# Reading a nanobody interface with a DUF732 domain-containing protein

An arginine stands out from a helix of our target, a DUF732 domain-containing protein, offering a positive charge at a site otherwise rich in aspartates, asparagines and hydrophobic side chains. What should a nanobody bring to such a surface?

Target sequence: MAGAVACSPAPADEPILPREKVDQKAWQTDFERTYPDGTFSFERIYKLIADTCDDSDDELNMQVAIAHDNGTMDNLDGLRMGMRYVCPTRVDRIDAAVKSVNSR

Starting nanobody: QVKLQESGGGLVQPGESLTLSCAVSVRNFDDIAFGWYRQAPGKQREMVASINFFGVTKYLDSVKGRFTVSRDNTKNTVKLQMNSLKPEDTAIYYCNAESLRGRDAGNYWGQGTQVTVSS

Backbone model:
Amino acid sequence: MAGAVACSPAPADEPILPREKVDQKAWQTDFERTYPDGTFSFERIYKLIADTCDDSDDELNMQVAIAHDNGTMDNLDGLRMGMRYVCPTRVDRIDAAVKSVNSR
Amino acid sequence: QVKLQESGGGLVQPGESLTLSCAVSVRNFDDIAFGWYRQAPGKQREMVASINFFGVTKYLDSVKGRFTVSRDNTKNTVKLQMNSLKPEDTAIYYCNAESLRGRDAGNYWGQGTQVTVSS
């Protein structure tokens, strides 16, 4: 993805899956197993994850740095889970940001 | 821009309950993680409870089972129900918002509300 704000839906290899292509049932099952006290709302959570999937590397690094400074890195686990369902080819980008922030 | 205003603090007896409320002014409330922190005189600020954008909660061990954090995404409020209060719960309680995204990314704090549990 270039740094420009150019949104082009990709056909077969879409980096960010549209709502209708996301496996909602699998995501909900994984979510409820991992967070039994949480609330799964596909309508709300999809938007959050799709936006995260579309972030630049600098934006991801900032998000991870904020969580690191607050001691809330576990909040990123829910984003990572959602990215596996919405943008599976981009999950390594958040993992890279976490590794970068954790290094000294 | 994120604005937080706490309310509901006060003076209570041990064993009593209080409900703290945090009114949040923000465009993207649903995407924000919230926390309640407290600071007693001469001590460092510590996280008491948190609730993330999925509704998943975490608690300081010493308040677990007594305190409950919740969020109302339709009213843009975050609440901390504090039951079975003890003198060691005496502190200023702060609402915190962690926004990871967009123009409002950052860490935001309210002014705090005093909770005093008489000994």

Numbering is sequential along each chain and follows no antibody scheme. Every gain, loss or lack of change described here, like every structure, is computed rather than measured.

At the start, the binder's CDR1 meets that arginine, target R44. CDR2 lies against a hydrophobic patch around target L48, and CDR3 reaches target D55, Q63 and N70. Each candidate is made from the running best and compared with it.

## K58→N and E98→R

What happens if CDR2 loses a charge while CDR3 has one reversed?

Prediction: The candidate ranks far worse than the starting design. Binder K58 originally forms a salt bridge with target D74, and binder E98 hydrogen-bonds to target N70 and T72. The mutant cannot be placed reliably, so losing these interactions is only a plausible cause.

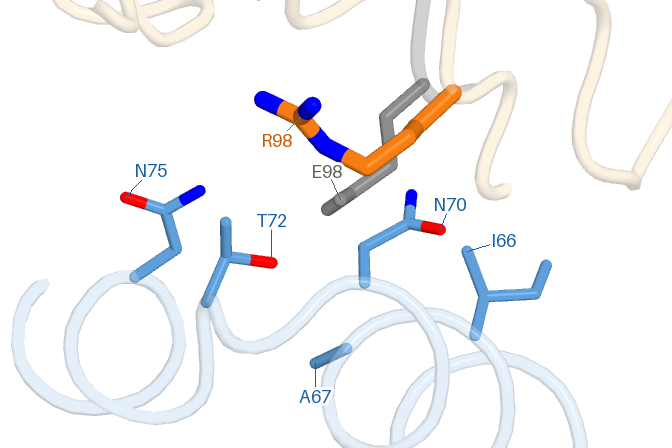
E98→R near target I66, N70 and T72, with the old side chain gray, the new one orange and target residues blue. These views use one predicted model apiece and draw its polar contacts as dashes; only those that persist from model to model count as bonds in the text.

## F54→D and R101→L

Can CDR2 trade a ring for an acid while CDR3 trades a charge for leucine?

Prediction: The pair scores below the running best, and the pose changes. Binder F54 had packed against target F31, I45, L48 and G78, whereas D54 pairs with target K47, close to the like charge of target D51. Binder L101 gives up arginine's salt bridge to target D55 and settles around target L48 and L79, perhaps replacing the lost ring.

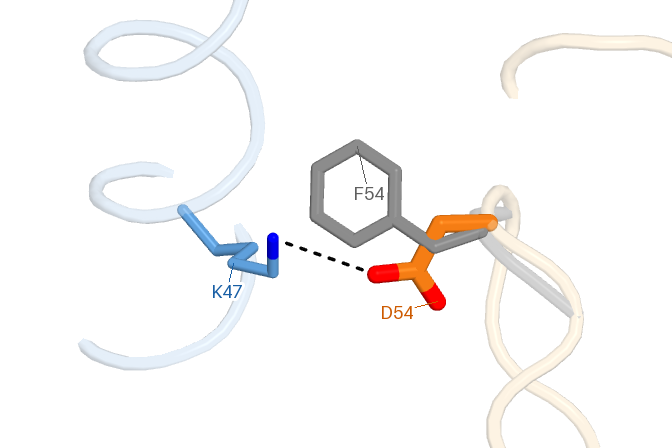
F54→D near target K47, with the old binder laid onto the new pose.

## L100→E

How does an acid fare in place of this CDR3 leucine?

Prediction: It is expected to bind better. Leucine rests against target Q63 and I66; glutamate leaves I66 but adds a hydrogen bond to Q63, whose amide may prefer a polar partner. Hydrogen bonds also appear from binder Y37 and N96 to target N70, and from binder R101 to target T52. L100→E is carried forward.

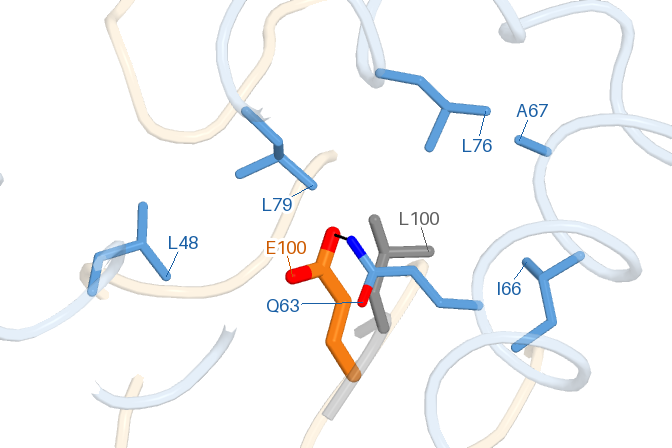
L100→E among target residues including Q63 and I66.

## T57→N

Does swapping one small polar CDR2 residue for another matter?

Prediction: Computed affinity decreases. Neither side chain holds a steady target contact in this comparison. Hydrogen bonds from binder N52 to target N75 and from binder R101 to target T52 disappear, suggesting an indirect effect.

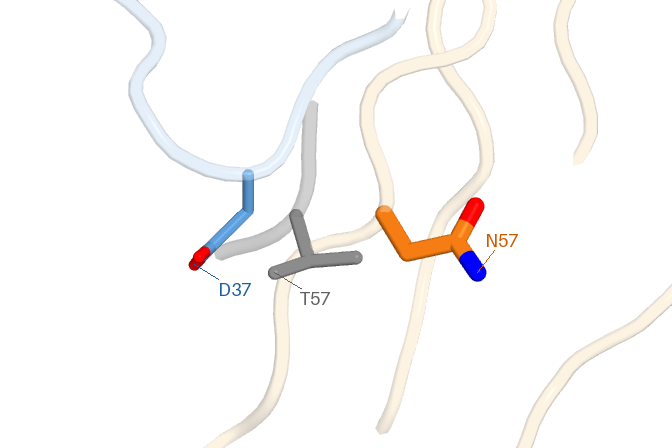
T57→N beside target D37.

## N52→D

What if a CDR2 amide becomes an acid of nearly the same shape?

Prediction: The mutation is predicted to weaken binding greatly. Binder N52 packs against target N75 and hydrogen-bonds to it, while D52 only grazes it. Aspartate cannot donate a side-chain hydrogen bond, and its charge may be costly to shield from water.

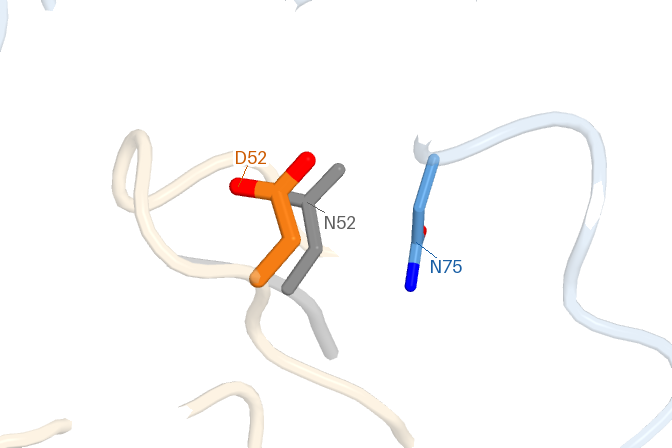
N52→D beside target N75.

## F53→Y and N96→P

What follows from adding a hydroxyl in CDR2 and a proline in CDR3?

Prediction: This candidate scores far below the running best. Binder Y53 keeps the backbone hydrogen bond to target R44 and the packing against L48 and L79. Binder P96 loses asparagine's hydrogen bond to target N70 and may distort the base of the loop, though neither mutation is tested alone.

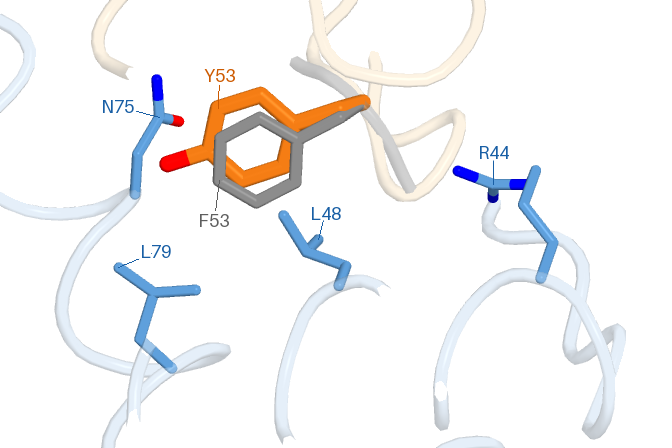
F53→Y near target R44, L48, N75 and L79.

## E100→L and D104→E

Suppose CDR3 regains its leucine and a nearby acid grows longer: which way does the ranking move?

Prediction: The pair ranks worse. Binder L100 recovers contact with target I66 but forfeits the hydrogen bond to Q63, consistent with the earlier comparison at this position. Binder residue 104 has no lasting target contact in either form.

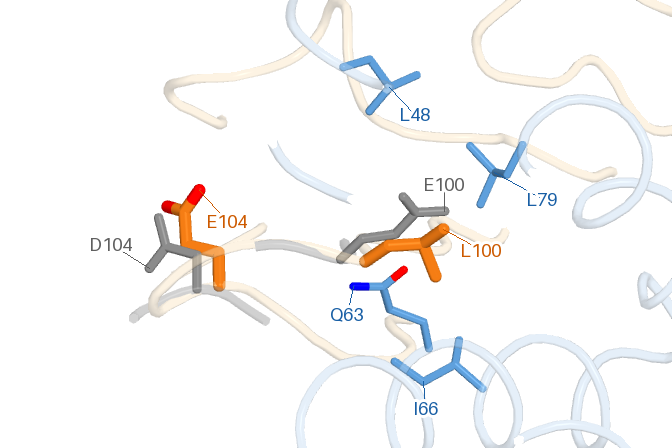
E100→L and D104→E, with target L48, Q63, I66 and L79.

## S50→T and G106→P

How do an extra methyl group in CDR2 and a stiffer CDR3 backbone fare together?

Prediction: Modelled affinity decreases. Binder T50 just reaches target T72, and P106, like glycine, only brushes target I66. Meanwhile binder N52 loses its hydrogen bond to target N75, and binder E100 parts from target Q63. Either mutation could be shifting the loops.

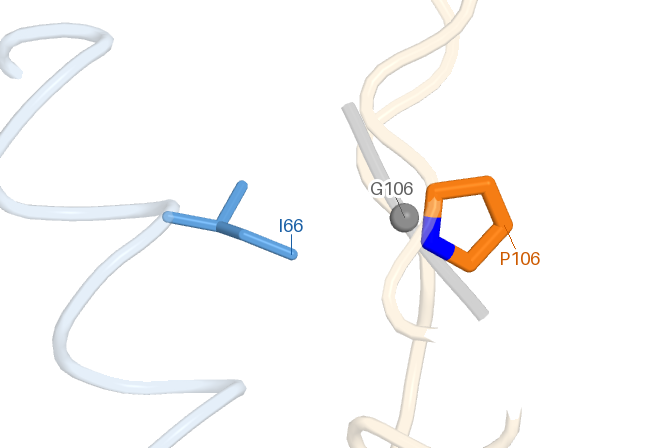
G106→P beside target I66.

## D30→E

Does lengthening a CDR1 acid by one carbon make a difference?

Prediction: Computed affinity increases, and D30→E joins the running best. Both residues pack against target R44 and share a backbone hydrogen bond with it. The longer acid may sit more comfortably beside the arginine, but the unchanged contacts do not explain the gain.

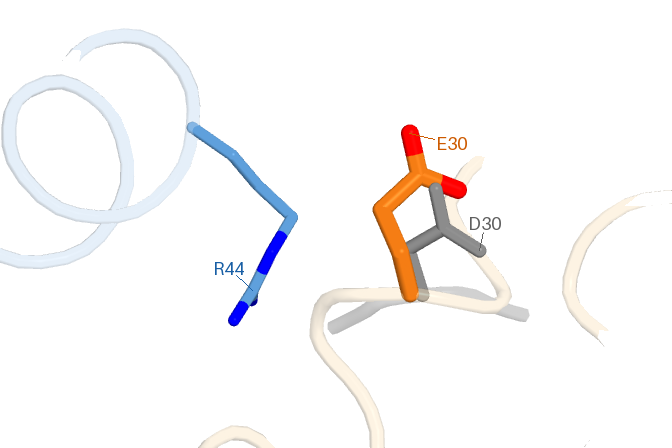
D30→E beside target R44.

## V56→N and G106→D

What if both CDR2 and CDR3 become more polar?

Prediction: The candidate is predicted to bind far worse. Binder N56 still lies against target Y35, though an amide may suit that ring less than valine does. Binder D106 makes only glancing contact with target I66, much as glycine does. Elsewhere, binder N52 loses its hold on target N75, which may contribute.

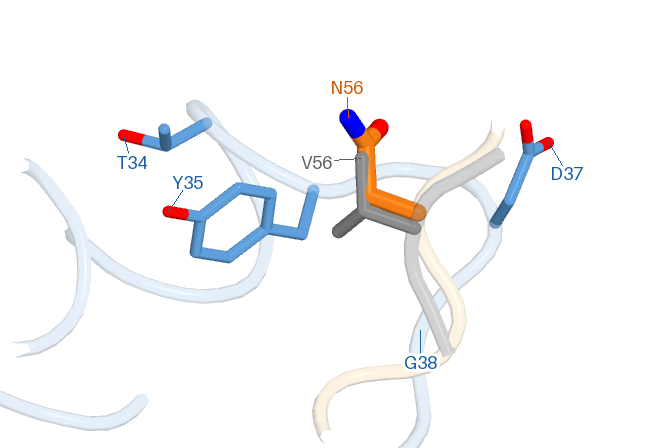
V56→N near target T34, Y35, D37 and G38.

## F53→M and E100→N

What comes of a flexible side chain replacing a CDR2 ring, with an amide replacing a CDR3 acid?

Prediction: Together they score above the running best, and both are carried forward. Binder M53 retains the backbone hydrogen bond to target R44 and contact with L48, while binder F54 takes over the contact with target L79. Binder E100 by now only packs against target Q63, and N100 restores the hydrogen bond. The gain cannot be assigned to either mutation alone.

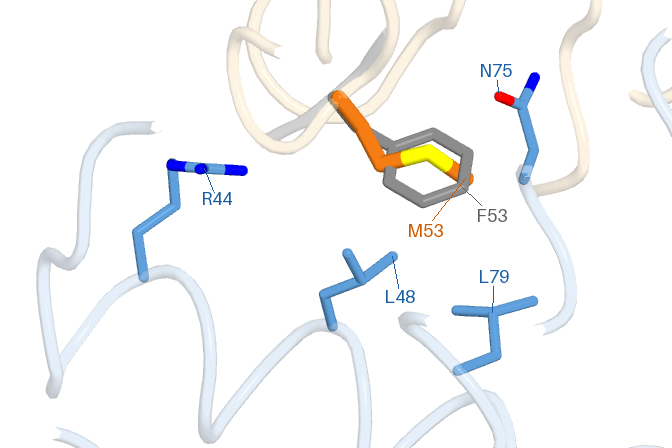
F53→M near target R44, L48, N75 and L79.

## N28→D and N100→L

How does a new acid in CDR1 combine with leucine in CDR3?

Prediction: The combination ranks worse. Binder residue 28 has no steady target partner before or after. Binder L100 again exchanges the hydrogen bond to target Q63 for contact with I66, and binder M53 and E98 both lose some packing, although E98 gains a hydrogen bond to target N75.

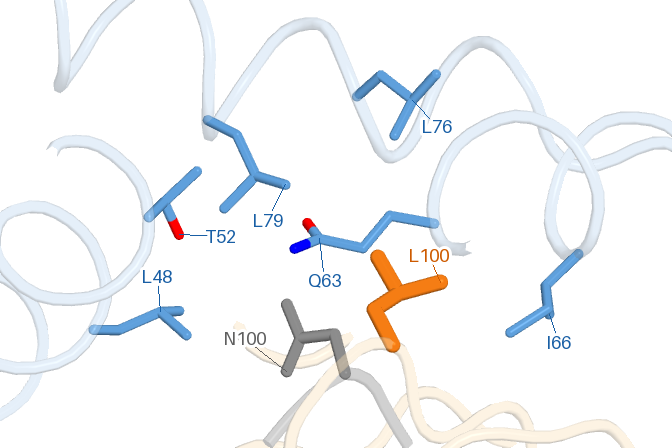
N100→L among target residues including L48, Q63 and I66.

## M53→H

Can histidine stand in for the CDR2 methionine?

Prediction: Expected affinity decreases sharply. Binder H53 keeps the contacts with target R44 and L48, but its neighbours change. Binder D31 loses its salt bridge to target R44 and sits near the like-charged target D51, while binder N52 separates from target N75. A polar ring may fit this hydrophobic spot poorly.

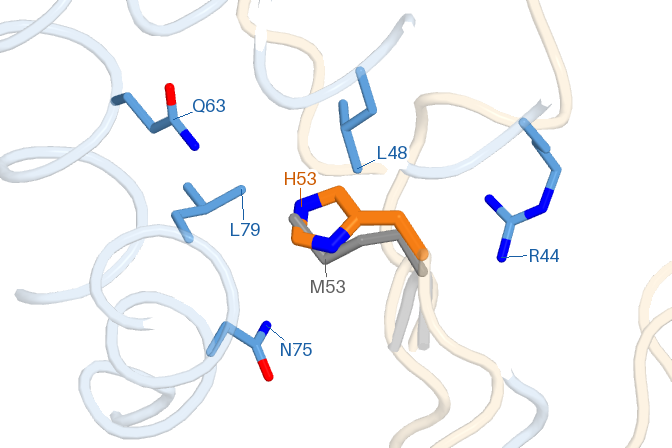
M53→H near target R44, L48, N75 and L79.

## N100→L

What does this CDR3 leucine do with no accompanying mutation?

Prediction: It scores below the running best. Contact with target I66 again replaces the hydrogen bond to Q63, and binder Y37 loses its bond to the backbone of target N70. With the mutation isolated, we have firmer grounds to infer that hydrogen bonding is worth more here than added hydrophobic contact.

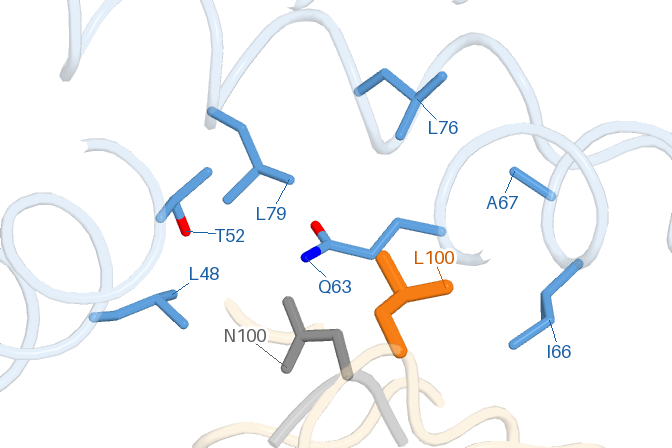
N100→L with target residues including Q63, I66 and A67.

## I32→W

What does a much larger side chain do at this CDR1 position?

Prediction: Tryptophan is predicted to weaken binding. Neither residue steadily touches the target, yet binder M53 slips off target L48 and binder N100 loses its hydrogen bond to target Q63. The bulk may rearrange the nanobody's own loops.

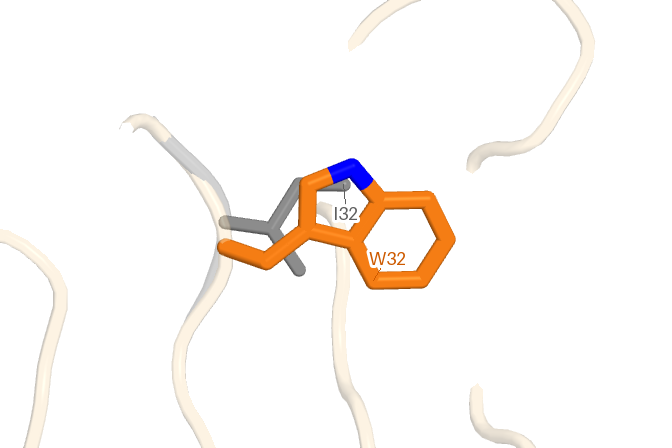
I32→W, with no target residue close enough to be drawn.

## F54→Y

How does the CDR2 phenylalanine respond to an added hydroxyl?

Prediction: The tyrosine candidate ranks worse. It keeps the backbone-to-backbone hydrogen bond with target T39 and still meets F31, I45 and G78, but loses target L48 and L79. Accommodating a hydroxyl among hydrophobic side chains probably displaces the ring.

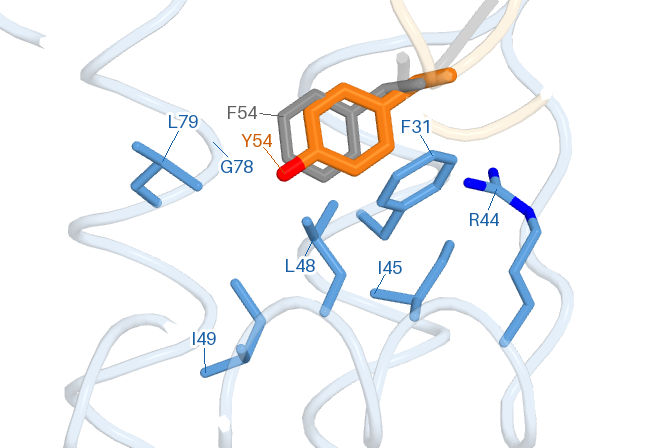
F54→Y among target F31, I45, L48, G78 and L79.

## G106→A

Does a single methyl group in CDR3 register?

Prediction: Modelled affinity decreases. Binder G106 skims target M62 and I66, alanine skims only I66, and the hydrogen bond from binder N100 to target Q63 disappears. Glycine may permit a loop shape that other residues disfavor, which would also fit the proline and aspartate candidates.

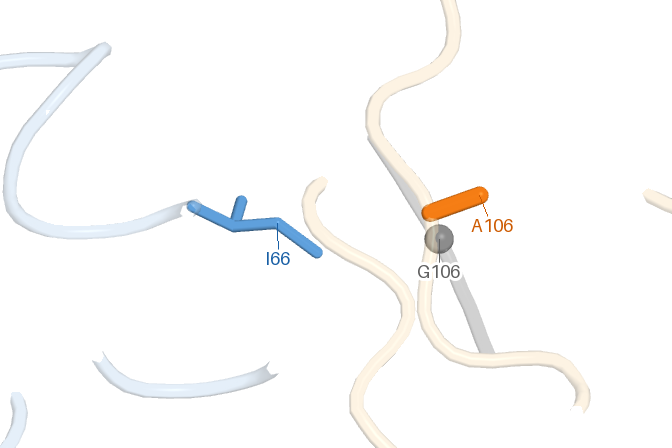
G106→A beside target I66.

## F54→L

Is leucine interchangeable with phenylalanine in CDR2?

Prediction: Leucine scores far below the running best. It still meets target F31, I45, L48 and G78, but loses L79 and the backbone hydrogen bond with T39. Binder D31 also loses its salt bridge to target R44. Taken with tyrosine and aspartate, this suggests the patch favors a large, flat, nonpolar ring.

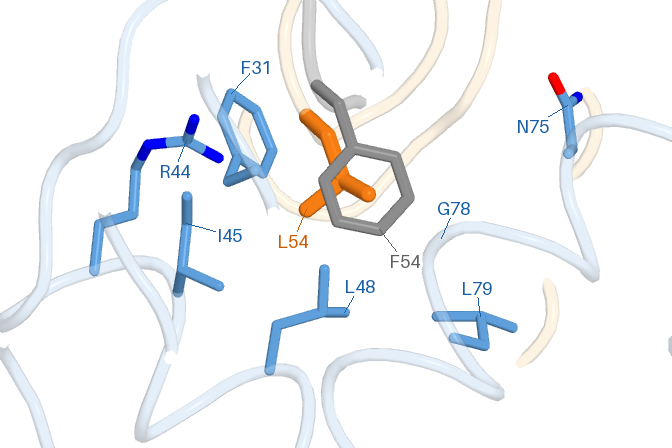
F54→L among target F31, I45, L48, G78 and L79.

## N52→S and E98→L

What if a polar CDR2 residue shrinks while a CDR3 acid turns hydrophobic?

Prediction: This pair is expected to bind far worse. Binder S52 hardly reaches target N75 and loses asparagine's hydrogen bond. Binder L98 keeps contact with target I66 but cannot hydrogen-bond to N70 or T72. Both losses plausibly matter, in unknown proportions.

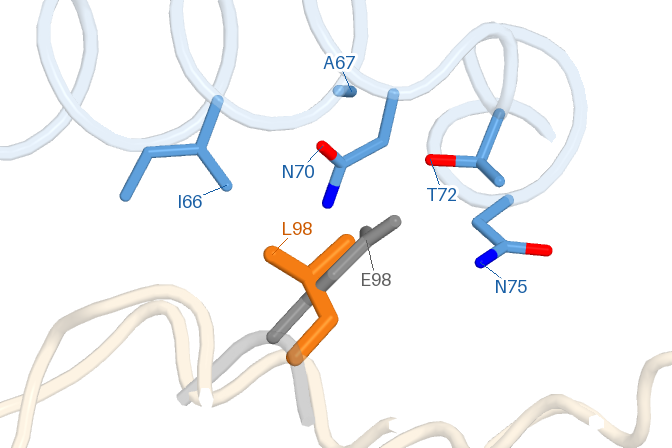
E98→L near target I66, N70, T72 and N75.

## The design with D30→E, F53→M and L100→N

The overall best carries these three mutations, with position 100 reaching asparagine by way of glutamate. It ranks far better than the start, and its interface is predicted with confidence.

Final nanobody: QVKLQESGGGLVQPGESLTLSCAVSVRNFEDIAFGWYRQAPGKQREMVASINMFGVTKYLDSVKGRFTVSRDNTKNTVKLQMNSLKPEDTAIYYCNAESNRGRDAGNYWGQGTQVTVSS

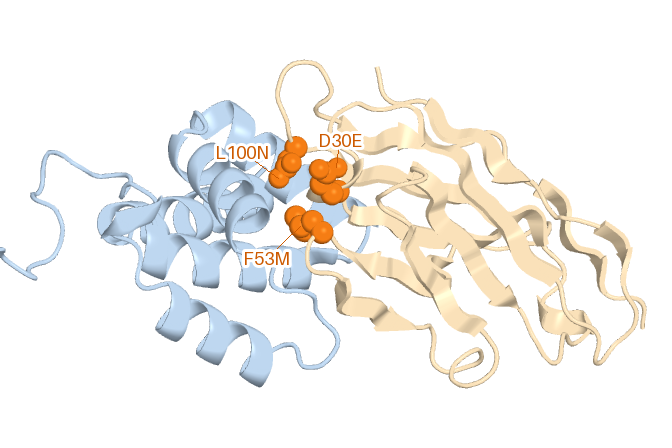
The whole final complex, with the target pale blue, the binder pale orange and side chains that differ from the start as orange spheres.

## What does this target want from a binder?

The predictions favor a hydrophobic anchor in CDR2. Binder F54 covers target F31, I45, L48, G78 and L79 while its backbone bonds to T39. Beside it, binder position 53 does better with methionine than histidine, and binder V56 rests against target Y35.

Around that anchor, they favor well-placed polar side chains: binder N52 facing target N75, binder N96, E98 and N107 around target N70, and a hydrogen-bonding residue such as asparagine at binder position 100 for target Q63. Complementary charges complete the modelled interface, with binder E30 and D31 at target R44, binder K58 at target D74, and binder R101 at target D55. Support for keeping binder positions 56, 58, 96, 98 and 101 comes only from contacts and paired mutations, and positions 31 and 107 are never varied.

On the binder, the predictions argue against replacing F54, putting an acid at 52 or returning leucine to 100. They also favor keeping I32, T57 and G106, where even a residue with little direct contact appears to influence how the loops meet the target.